# Editing an antibody against an S24 family peptidase

The surface this antibody covers is a patchwork of exposed hydrophobic side chains, charged groups and accessible backbone on an S24 family peptidase from Lachnospiraceae. The binder is an Fv, a pair of heavy-chain and light-chain variable domains. All structures and outcomes here are computed predictions, untested by experiment.

Target: MNKIIQIQEVLEEKRQVYLPNTLLYSKGDFLMDIQGHGMEPDYPDGSTVIVSQHEKVDIKDTGIFLLNEKLMIKELGENELVCKNNNFENIPLSESDTVICIGKVIGICNKDDIIF

Starting binder: VH: QVQLTESGPGLVAPSQSLSITCTVSGFSLTRSGVHWVRQPPGKGLEWLVVIWSDDDKVYNSALKSRLSISKDNSKSQVFLKMNSLQTDDTAMYYCARLSLSQYWGQGTTLTVSS VL: DIELTQSPATLSVTPGDSVSLSCRASQSLDDQLHWYQQKSHESPRLLIKYATARDSGIPSRFSGSGSGTDFTLSINSVETEDFGMYFCQQTYKHPRTFGGGTKLEIK

Folding the sequences together gives this model.
């Protein structure tokens, strides 16, 4: 069993959980709970995503970003953060924005596998 | 000792609504999610929806407009509703706990026919 | 949605034969692929989880292999109790999906 930190997107609360030692889960560094519909259908509201801090986030990859100290899940664009859900607007980035990439989203964590 | 039991109407006319109840015992709905899966006669399995312990829900996108799921933790019951039934909704409907140790109900048959 | 394509649709074999069932995914799943058995009039039974790990109580004649997009369930020396349907299922991405199944039947 692998010990991992789970972070809630909106509250930034942390808790310690355990996952099976599978190929997918062994690639991740932490879990992030997603609230909102901006990345649907790929990452639905209420899903838990697996985040790697050891892989580069390239254009078209999904990442976890701190945009002006606000934590969010988005696709990386040229000068914007992209929402997969067409009902949501992309976020253009300017020189006044502070953007930190926290890690790459590499998959969805099956909540059935989480052990507290 | 973990047990899930489905109960439903059996026979329903087209265009009507389905309501099926899953009654669970041996575990708490506050600690485990419950899934619904259906199987048309002689065909494969189709995952429909999950309701997680924290009441989060994920629906099969092909059926999302017609499905709803809810639960009553104190009664240990999960409720599945499907609207606008058609004959191809005829299937065995299972509820299940699909964690590391899996438990499936015996299923309840729904027939959609005039 | 991730599609899982199982082949062949039907395998007709004699007890004692060894067989392989294929499941192919429309995108990489890493190891998030599971195998189920379903006998007539029964609920599905988990055989193999995470592509290769037998579930508790599953006989050693069942084994799983593969990762990414190509997965195989192998049954070494089929027994009469093994006849029935076999399904693969992915849990990599929502909605989780099942393959169409392979029927294992007596020749």
């Amino acid at each position: 069993m692998n010990k991992i930190i789970q972070i809630q997107e909106v509250l930034e609360e942390k808790r310690q959980v355990y996952l099976p030692n599978t190929l997918l889960y062994s690639k991740g560094d932490f879990l992030m709970d997603i609230q909102g519909h901006g990345m649907e259908p790929d990452y639905p509201d209420g899903s838990t995503v697996i985040v790697s801090q050891h892989e580069k986030v390239d254009i078209k990859d999904t990442g976890i970003f701190l945009l002006n100290e606000k934590l969010m899940i988005k696709e990386l664009g040229e000068n914007e953060l992209v929402c997969k859900n067409n009902n949501f607007e992309n976020i253009p980035l300017s020189e006044s924005d502070t953007v930190i990439c926290i890690g790459k989203v590499i998959g969805i964590c099956n909540k059935d596998d989480i052990i507290f | 000792q973990v047990q899930l039991t489905e109960s439903g109407p059996g026979l329903v006319a087209p265009s009507q609504s389905l309501s099926i109840t899953c009654t669970v015992s041996g575990f708490s709905l506050t600690r485990s999610g419950v899934h619904w899966v259906r199987q048309p006669p002689g065909k494969g399995l189709e995952w429909l929806v999950v309701i997680w312990s924290d009441d989060d829900k994920v629906y099969n996108s092909a059926l999302k407009s017609r499905l709803s799921i809810s639960k009553d933790n104190s009664k240990s019951q999960v409720f599945l509703k499907m609207n606008s039934l058609q004959t191809d909704d005829t299937a065995m409907y299972y509820c299940a706990r699909l964690s590391l140790s899996q438990y499936w109900g015996q299923g309840t048959t729904l027939t959609v026919s005039s | 949605d991730i599609e899982l394509t199982q082949s062949p649709a039907t395998l007709s074999v004699t007890p004692g034969d060894s067989v392989s069932l294929s499941c192919r995914a429309s995108q990489s799943l890493d190891d998030q692929l599971h195998w189920y058995q379903q006998k007539s009039h029964e609920s599905p039974r988990l055989l193999i989880k995470y592509a290769t790990a037998r579930d508790s109580g599953i006989p050693s004649r069942f084994s799983g292999s593969g990762s990414g997009t190509d997965f195989t369930l192998s049954i070494n020396s089929v027994e009469t109790e093994d006849f029935g349907m076999y399904f693969c299922q992915q849990t990599y991405k929502h909605p989780r999906t099942f393959g169409g199944g392979t029927k294992l039947e007596i020749k």

Numbering is sequential along each chain. Binder residues are labelled heavy-chain or light-chain, and CDRs are their binding loops. At the start, the heavy chain gathers around target Lys111 and Asp112, while the light chain reaches target Thr22 to Lys27 and Ile106 to Asp113.

Each mutant is built on the working design, the best so far. Its edits are dropped unless it is predicted to do better.

## Valine in place of heavy-chain Leu100, glutamate in place of light-chain Asp30, phenylalanine in place of light-chain Tyr92

This mutant's predicted affinity comes out about even with the starting design's, which stays. The shorter heavy-chain Val100 loses target Ile115. Light-chain Glu30 lets go of target Leu23 but keeps the salt bridge to Lys27. Light-chain Phe92 still rests on target Leu24, without the hydrogen bond to the Ile106 backbone. Together, these losses appear tolerable.

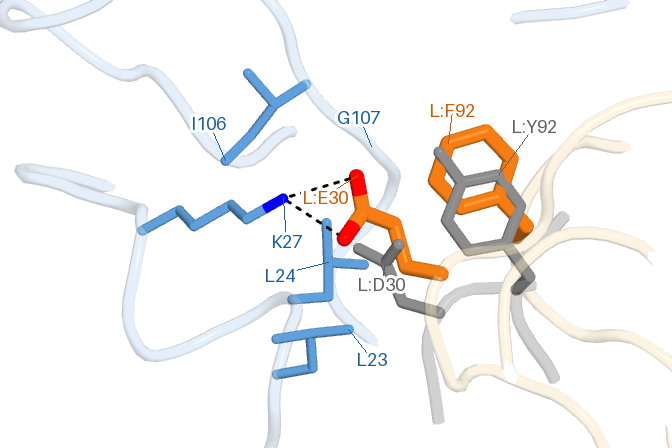
Light-chain Glu30 and Phe92 near target Leu24, Lys27 and Ile106, with old side chains gray, new ones orange and target residues blue. Dashes in these pictures mark polar contacts in a single prediction; the description keeps to bonds found in a majority of the models.

## Asparagine in place of heavy-chain Asp56, phenylalanine in place of light-chain Tyr92, tyrosine in place of light-chain His94

Think of these edits as a predicted upgrade to binding; all are carried forward. In CDR-H2, heavy-chain Asn56 trades a salt bridge with target Lys111 for contact with Gly46. Light-chain Phe92 behaves as before. In CDR-L3, light-chain Tyr94 keeps target Ile108 and adds Pro44. An aromatic ring suits those nonpolar neighbours, though no edit can claim the gain alone.

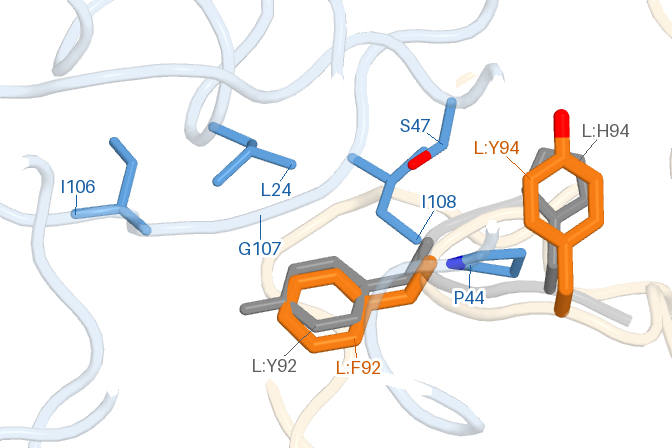
Light-chain Phe92 and Tyr94 with target Leu24, Pro44 and Ile108.

## Leucine in place of heavy-chain Ser99, aspartate in place of light-chain Tyr94

Introducing this pair is expected to lower binding sharply, and no reliable pose emerges. Heavy-chain Ser99 lies against target Asp112, where leucine brings greasy bulk beside a charge. Light-chain Asp94 puts a charge where a ring covers target Pro44 and Ile108. Either mismatch could be responsible.

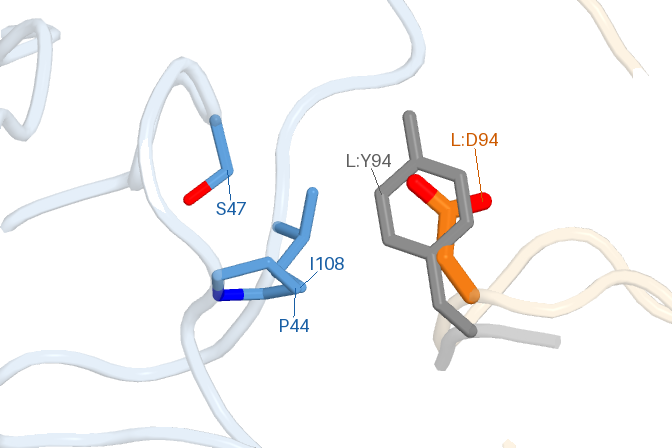
Light-chain Asp94 with target Pro44, Ser47 and Ile108.

## Arginine in place of heavy-chain Trp52, tyrosine in place of heavy-chain Leu100, tyrosine in place of light-chain Gln32

The predicted change in binding is a large decrease, with no dependable placement. Heavy-chain Trp52 lies against target Lys111 and Asp112, and arginine may be repelled by the lysine. The tyrosines add bulk where heavy-chain Leu100 meets target Pro20 and Ile115, and where light-chain Gln32 meets Leu24.

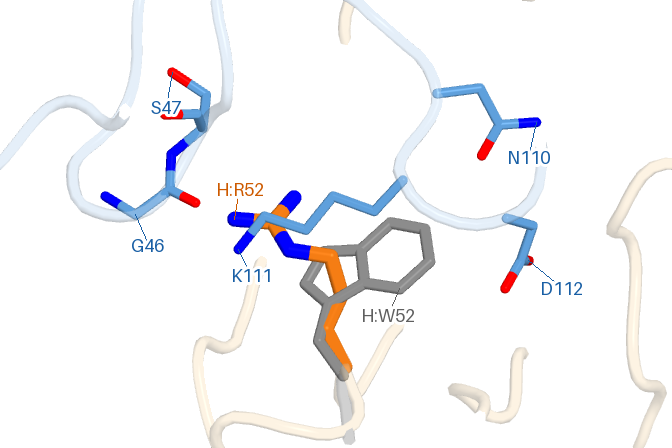
Heavy-chain Arg52, overlaid on the working pose, near target Lys111 and Asp112.

## Serine in place of heavy-chain Asn56, phenylalanine in place of heavy-chain Leu98, lysine in place of light-chain Asp30

The takeaway is that predicted binding deteriorates. Heavy-chain Ser56 swaps target Gly46 for a hydrogen bond to Lys111, and heavy-chain Phe98 presses on Asp112, which leucine only grazes. Light-chain Lys30 bonds to the target Ile106 backbone but forfeits Leu23 and the Lys27 salt bridge. Heavy-chain Leu100 also loses target Pro20. The new contacts apparently fail to repay the old.

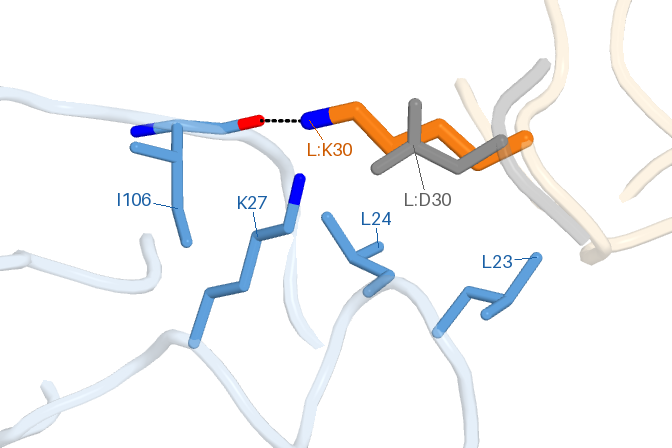
Light-chain Lys30 with target Leu24, Lys27 and Ile106.

## Leucine in place of light-chain Tyr50, arginine in place of light-chain Lys93

Set against the working design, this mutant's computed affinity comes out behind. Light-chain Leu50, in CDR-L2, keeps target Thr22 but has no hydroxyl to bond with Asp113. Light-chain Arg93 reaches target Asp42 and hydrogen-bonds to Tyr43, where lysine has little contact. Elsewhere the binder gains packing on target Asn110 but loses some on Pro20, Thr22 and Leu24, perhaps the greater cost.

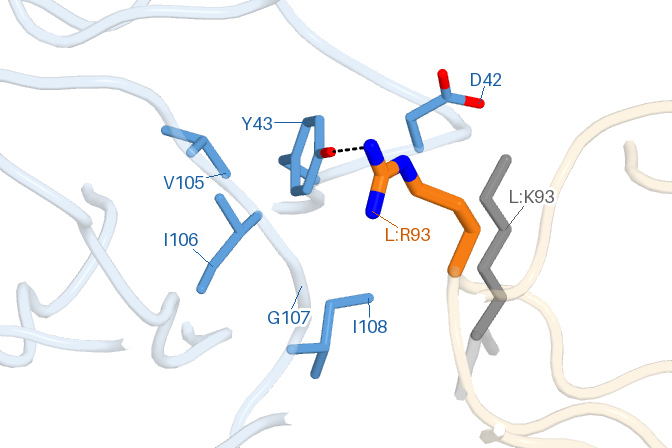
Light-chain Arg93 with target Asp42 and Tyr43.

## Glutamate in place of light-chain Asp30, serine in place of light-chain Tyr94

Count this pair as a predicted downgrade. Light-chain Glu30 again keeps the salt bridge to target Lys27. The small light-chain Ser94 touches target Pro44 but not Ile108, and heavy-chain Leu100 loses Pro20. Since the glutamate appeared earlier in a neutral mutant, the missing ring is the likelier cause.

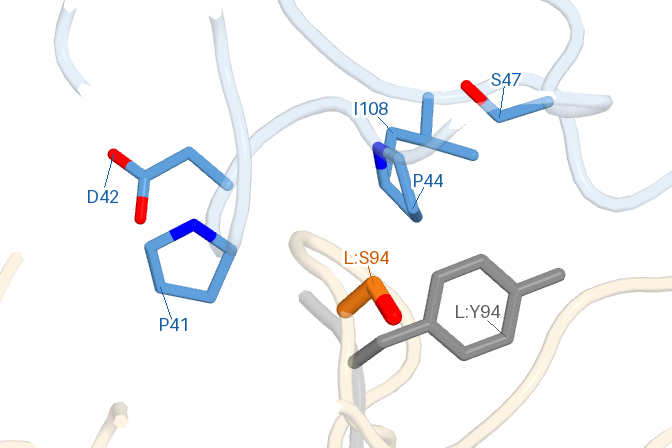
Light-chain Ser94 with target Pro44 and Ile108.

## Phenylalanine in place of heavy-chain Leu100, asparagine in place of light-chain Tyr94

Making these edits is predicted to lower binding. Heavy-chain Phe100, in CDR-H3, keeps target Pro20 and exchanges Ile115 for Met1. Light-chain Asn94 makes no lasting contact, and heavy-chain Val58 also leaves target Pro44. Uncovering that nonpolar patch plausibly explains the decline.

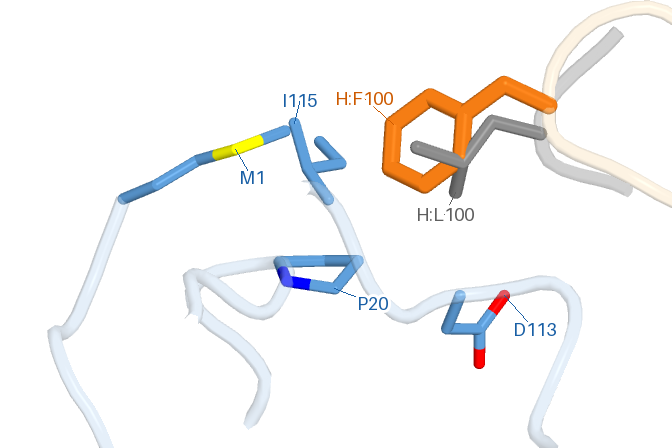
Heavy-chain Phe100 with target Met1, Pro20 and Ile115.

## Serine in place of light-chain Asp31, serine in place of light-chain Thr91

The computed change in binding is an increase, and both serines join the working design. In CDR-L1, light-chain Asp31 had touched target Thr22 and bonded to the Leu23 and Leu24 backbone; serine merely brushes Lys27. Light-chain Ser91 forms a backbone-to-backbone hydrogen bond with target Ile108, where threonine had no stable contact.

The whole pose shifts. Heavy-chain Trp52 and Leu98 engage target Asn110, and heavy-chain Leu100 reaches Asp113. Light-chain Asp30 and Phe92 leave target Leu24, and light-chain Tyr50 loses its bond to Asp113. Smaller side chains may let the backbones settle together, although neither serine is tested alone.

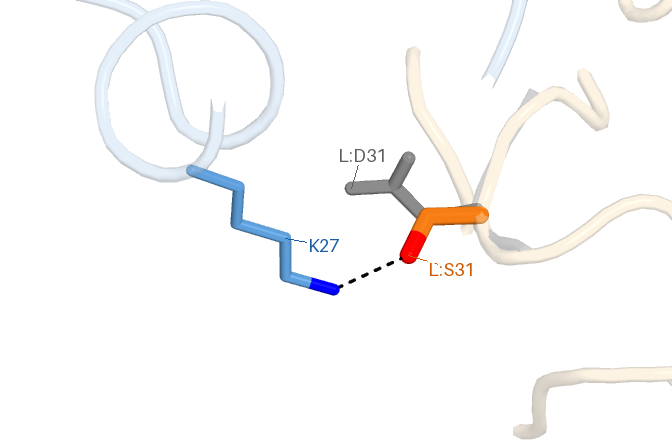
Light-chain Ser31 near target Lys27, with the earlier binder overlaid on the mutant's pose.

## Aspartate in place of heavy-chain Asn56, asparagine in place of light-chain Phe92, histidine in place of light-chain Tyr94

In short, predicted binding deteriorates greatly. Heavy-chain Asp56 regains the salt bridge to target Lys111 but loses asparagine's contacts with Gly46 and the Asp45 backbone. Light-chain Asn92 replaces packing on target Ile106 and a bond to Tyr43 with bonds to the Ile106 and Ile108 backbone. Light-chain His94 keeps tyrosine's partners. Lost nonpolar packing may matter, but the contacts do not fully explain so large a fall.

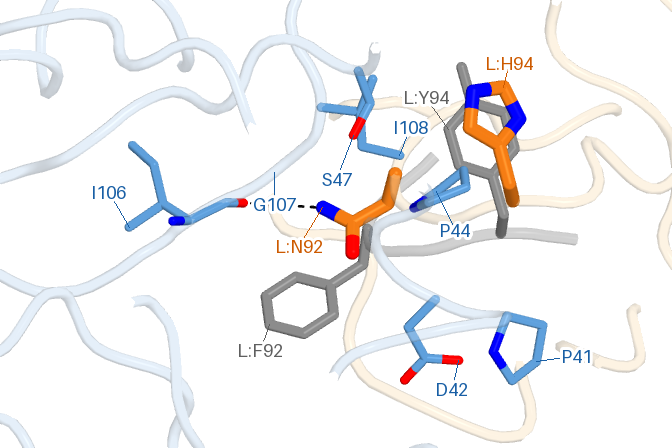
Light-chain Asn92 and His94 with target Pro44, Ile106 and Ile108.

## Serine in place of heavy-chain Gly33, isoleucine in place of heavy-chain Asn56, leucine in place of light-chain Tyr50

The modelled affinity falls far behind the working design's, and the pose is uncertain. Heavy-chain Gly33, in CDR-H1, bonds through its backbone to target Asp112, so a side chain may crowd it. Heavy-chain Ile56 cannot supply asparagine's side-chain hydrogen bonding near target Asp45 and Lys111. Light-chain Tyr50 by now only skims the target.

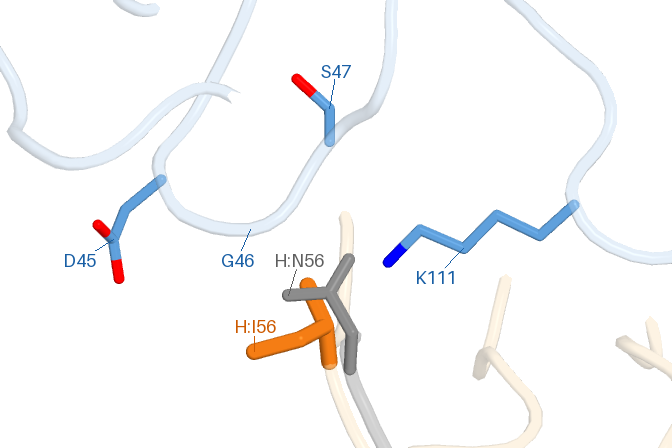
Heavy-chain Ile56, overlaid on the working pose, near target Asp45, Gly46 and Lys111.

## Phenylalanine in place of light-chain Asp30, valine in place of light-chain Ser91

Think of these edits as a major predicted downgrade, with no convincing pose. Light-chain Asp30 touches target Ile106 and sits near the like-charged Glu55, so removing its charge might seem helpful. However, phenylalanine is bulky, and light-chain Val91 restores threonine-like branching, which may obstruct the backbone pairing with target Ile108.

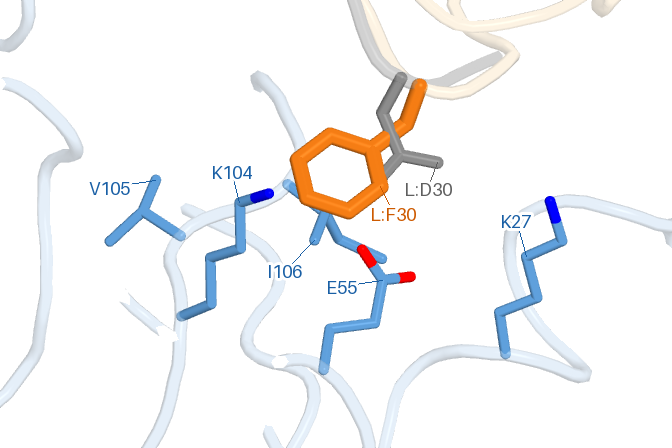
Light-chain Phe30, overlaid on the working pose, near target Glu55 and Ile106.

## Leucine in place of light-chain Phe92, glutamate in place of light-chain Tyr94

Introducing these edits is expected to weaken binding severely, leaving the placement unresolved. They remove the rings covering target Ile106, Pro44 and Ile108. Light-chain Leu92 remains hydrophobic but changes shape, while light-chain Glu94 brings negative charge near target Asp42, a possible repulsion.

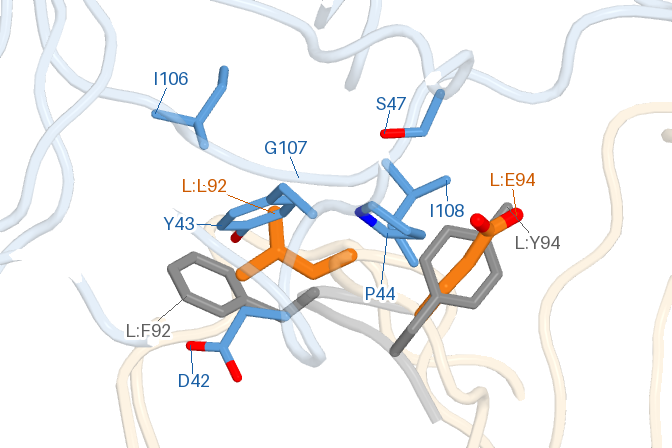
Light-chain Leu92 and Glu94, overlaid on the working pose, near target Asp42, Pro44 and Ile106.

## Aspartate in place of heavy-chain Trp52, threonine in place of light-chain Phe92, tryptophan in place of light-chain Lys93

The predicted change is a steep decrease in binding, without a trustworthy pose. Heavy-chain Asp52 removes a broad ring from target Asn110 to Asp112. Light-chain Thr92 offers target Ile106 less surface, and light-chain Trp93 cannot keep lysine's salt bridge to Asp42. Any of these could contribute.

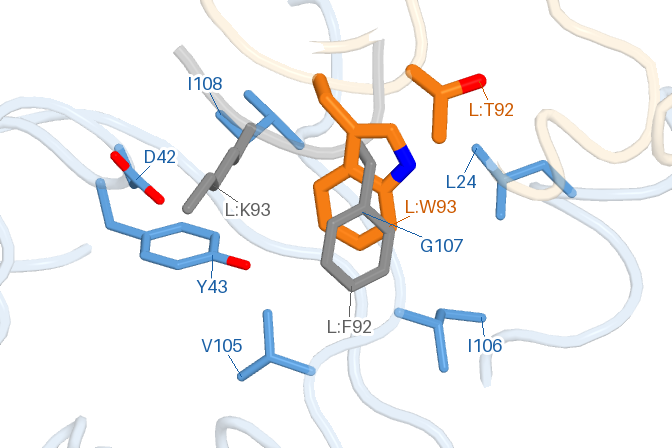
Light-chain Thr92 and Trp93 with target Asp42, Tyr43 and Ile106.

## Aspartate in place of heavy-chain Asn56, phenylalanine in place of heavy-chain Leu100, glycine in place of light-chain Asp30

The upshot is that computed binding drops heavily, and no pose is well supported. Heavy-chain Asp56 puts a charge beside target Asp45. Heavy-chain Phe100 may crowd leucine's site on target Pro20, Thr22 and Asp113, while light-chain Gly30 has no side chain to offer Ile106.

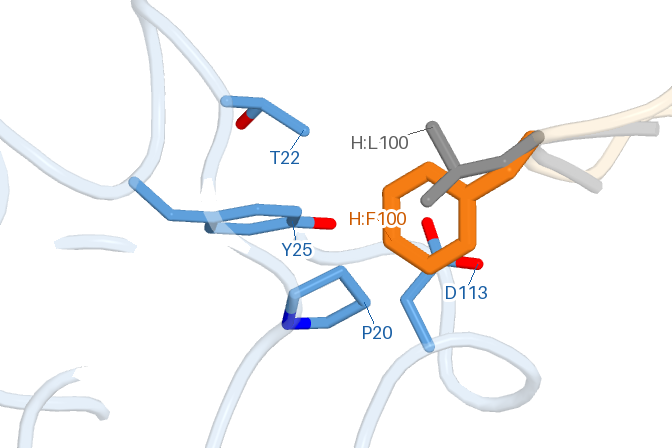
Heavy-chain Phe100, overlaid on the working pose, near target Pro20, Thr22 and Asp113.

## Tyrosine in place of light-chain Gln32, serine in place of light-chain Lys93

This mutant's predicted affinity trails far behind, and its position on the target is unclear. Light-chain Gln32 sits against target Gly107, where a rigid ring may not fit. Light-chain Ser93 gives up lysine's reach to target Tyr43 and its charge pairing with Asp42.

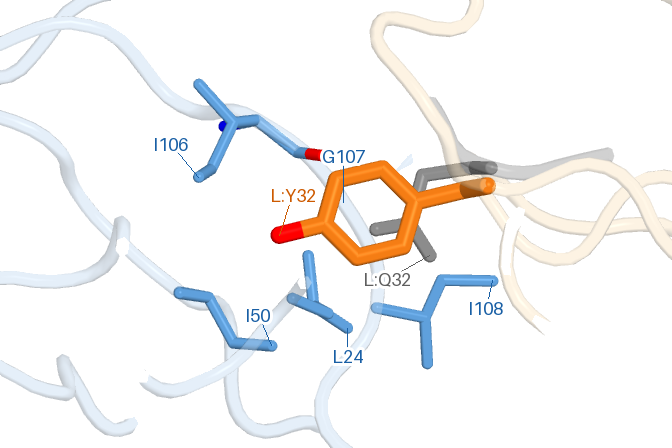
Light-chain Tyr32, overlaid on the working pose, near target Ile106, Gly107 and Ile108.

## Tyrosine in place of light-chain Ser31, lysine in place of light-chain Tyr94

Regard this pair as a large predicted downgrade, again lacking a credible pose. Light-chain Tyr31 adds bulk near target Lys27. Light-chain Lys94 could complement target Asp42 in charge, but probably covers Pro44 and Ile108 less well than a ring.

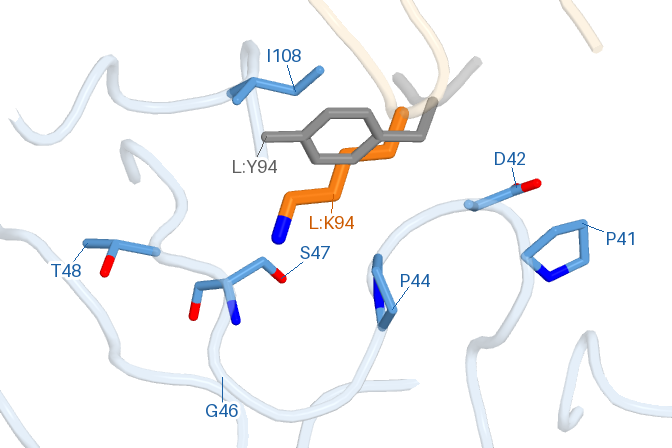
Light-chain Lys94, overlaid on the working pose, near target Asp42, Pro44 and Ile108.

## Proline in place of heavy-chain Leu98, valine in place of light-chain Ser31, histidine in place of light-chain Tyr50

These edits are expected to lower binding greatly. None of the new residues holds a stable contact, and the light-chain Ser91 bond to target Ile108 disappears. The replaced light-chain residues only skim the target, so suspicion falls on heavy-chain Pro98, whose constrained backbone may disrupt the bond to target Asn110.

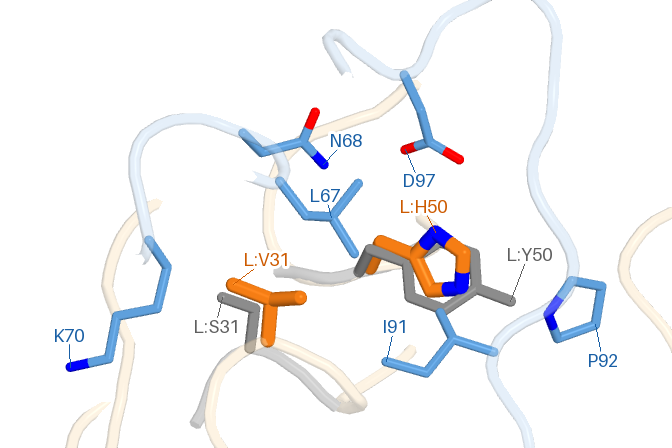
Light-chain Val31 and His50 near target Leu67, Asn68 and Lys70, with the earlier binder overlaid on the mutant's pose.

## The resulting design

The best design carries heavy-chain Asn56 and light-chain Ser31, Ser91, Phe92 and Tyr94. It is predicted to bind far better than the start, with a confidently modelled interface.

Final binder: VH: QVQLTESGPGLVAPSQSLSITCTVSGFSLTRSGVHWVRQPPGKGLEWLVVIWSDDNKVYNSALKSRLSISKDNSKSQVFLKMNSLQTDDTAMYYCARLSLSQYWGQGTTLTVSS VL: DIELTQSPATLSVTPGDSVSLSCRASQSLDSQLHWYQQKSHESPRLLIKYATARDSGIPSRFSGSGSGTDFTLSINSVETEDFGMYFCQQSFKYPRTFGGGTKLEIK

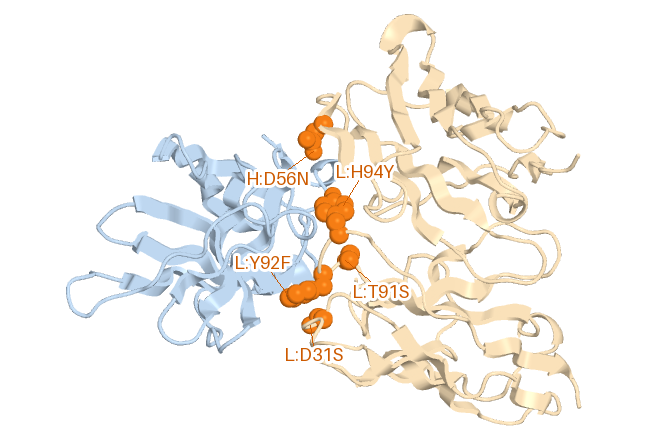
The whole complex, with the target pale blue, the binder pale orange and side chains that differ from the start as orange spheres.

## What this target wants

Because the edits come in groups, preferences at single positions remain inferences. On the light-chain side, the predictions favor aromatic rings at 92 and 94 over target Ile106, Pro44 and Ile108, with lysine at 93 facing Asp42. Small residues at light-chain 31 and 91 accompany backbone pairing with the target's Ile108 strand.

On the heavy-chain side, they favor Trp52 against target Asn110 to Asp112, Asp54 pairing with Lys111, and a neutral, hydrogen-bonding Asn56 beside Asp45 and Gly46. Heavy-chain Gly33 and Ser99 stay small near target Asp112, Leu98 offers its backbone to Asn110, and Leu100 covers Pro20 and Thr22.

The predictions argue against charged or small polar residues at light-chain 94, charges at heavy-chain 52, and added bulk at light-chain 31, 32 and 91 or heavy-chain 99 and 100. A new salt bridge or hydrogen bond is no guarantee of better predicted binding when existing packing is given up for it.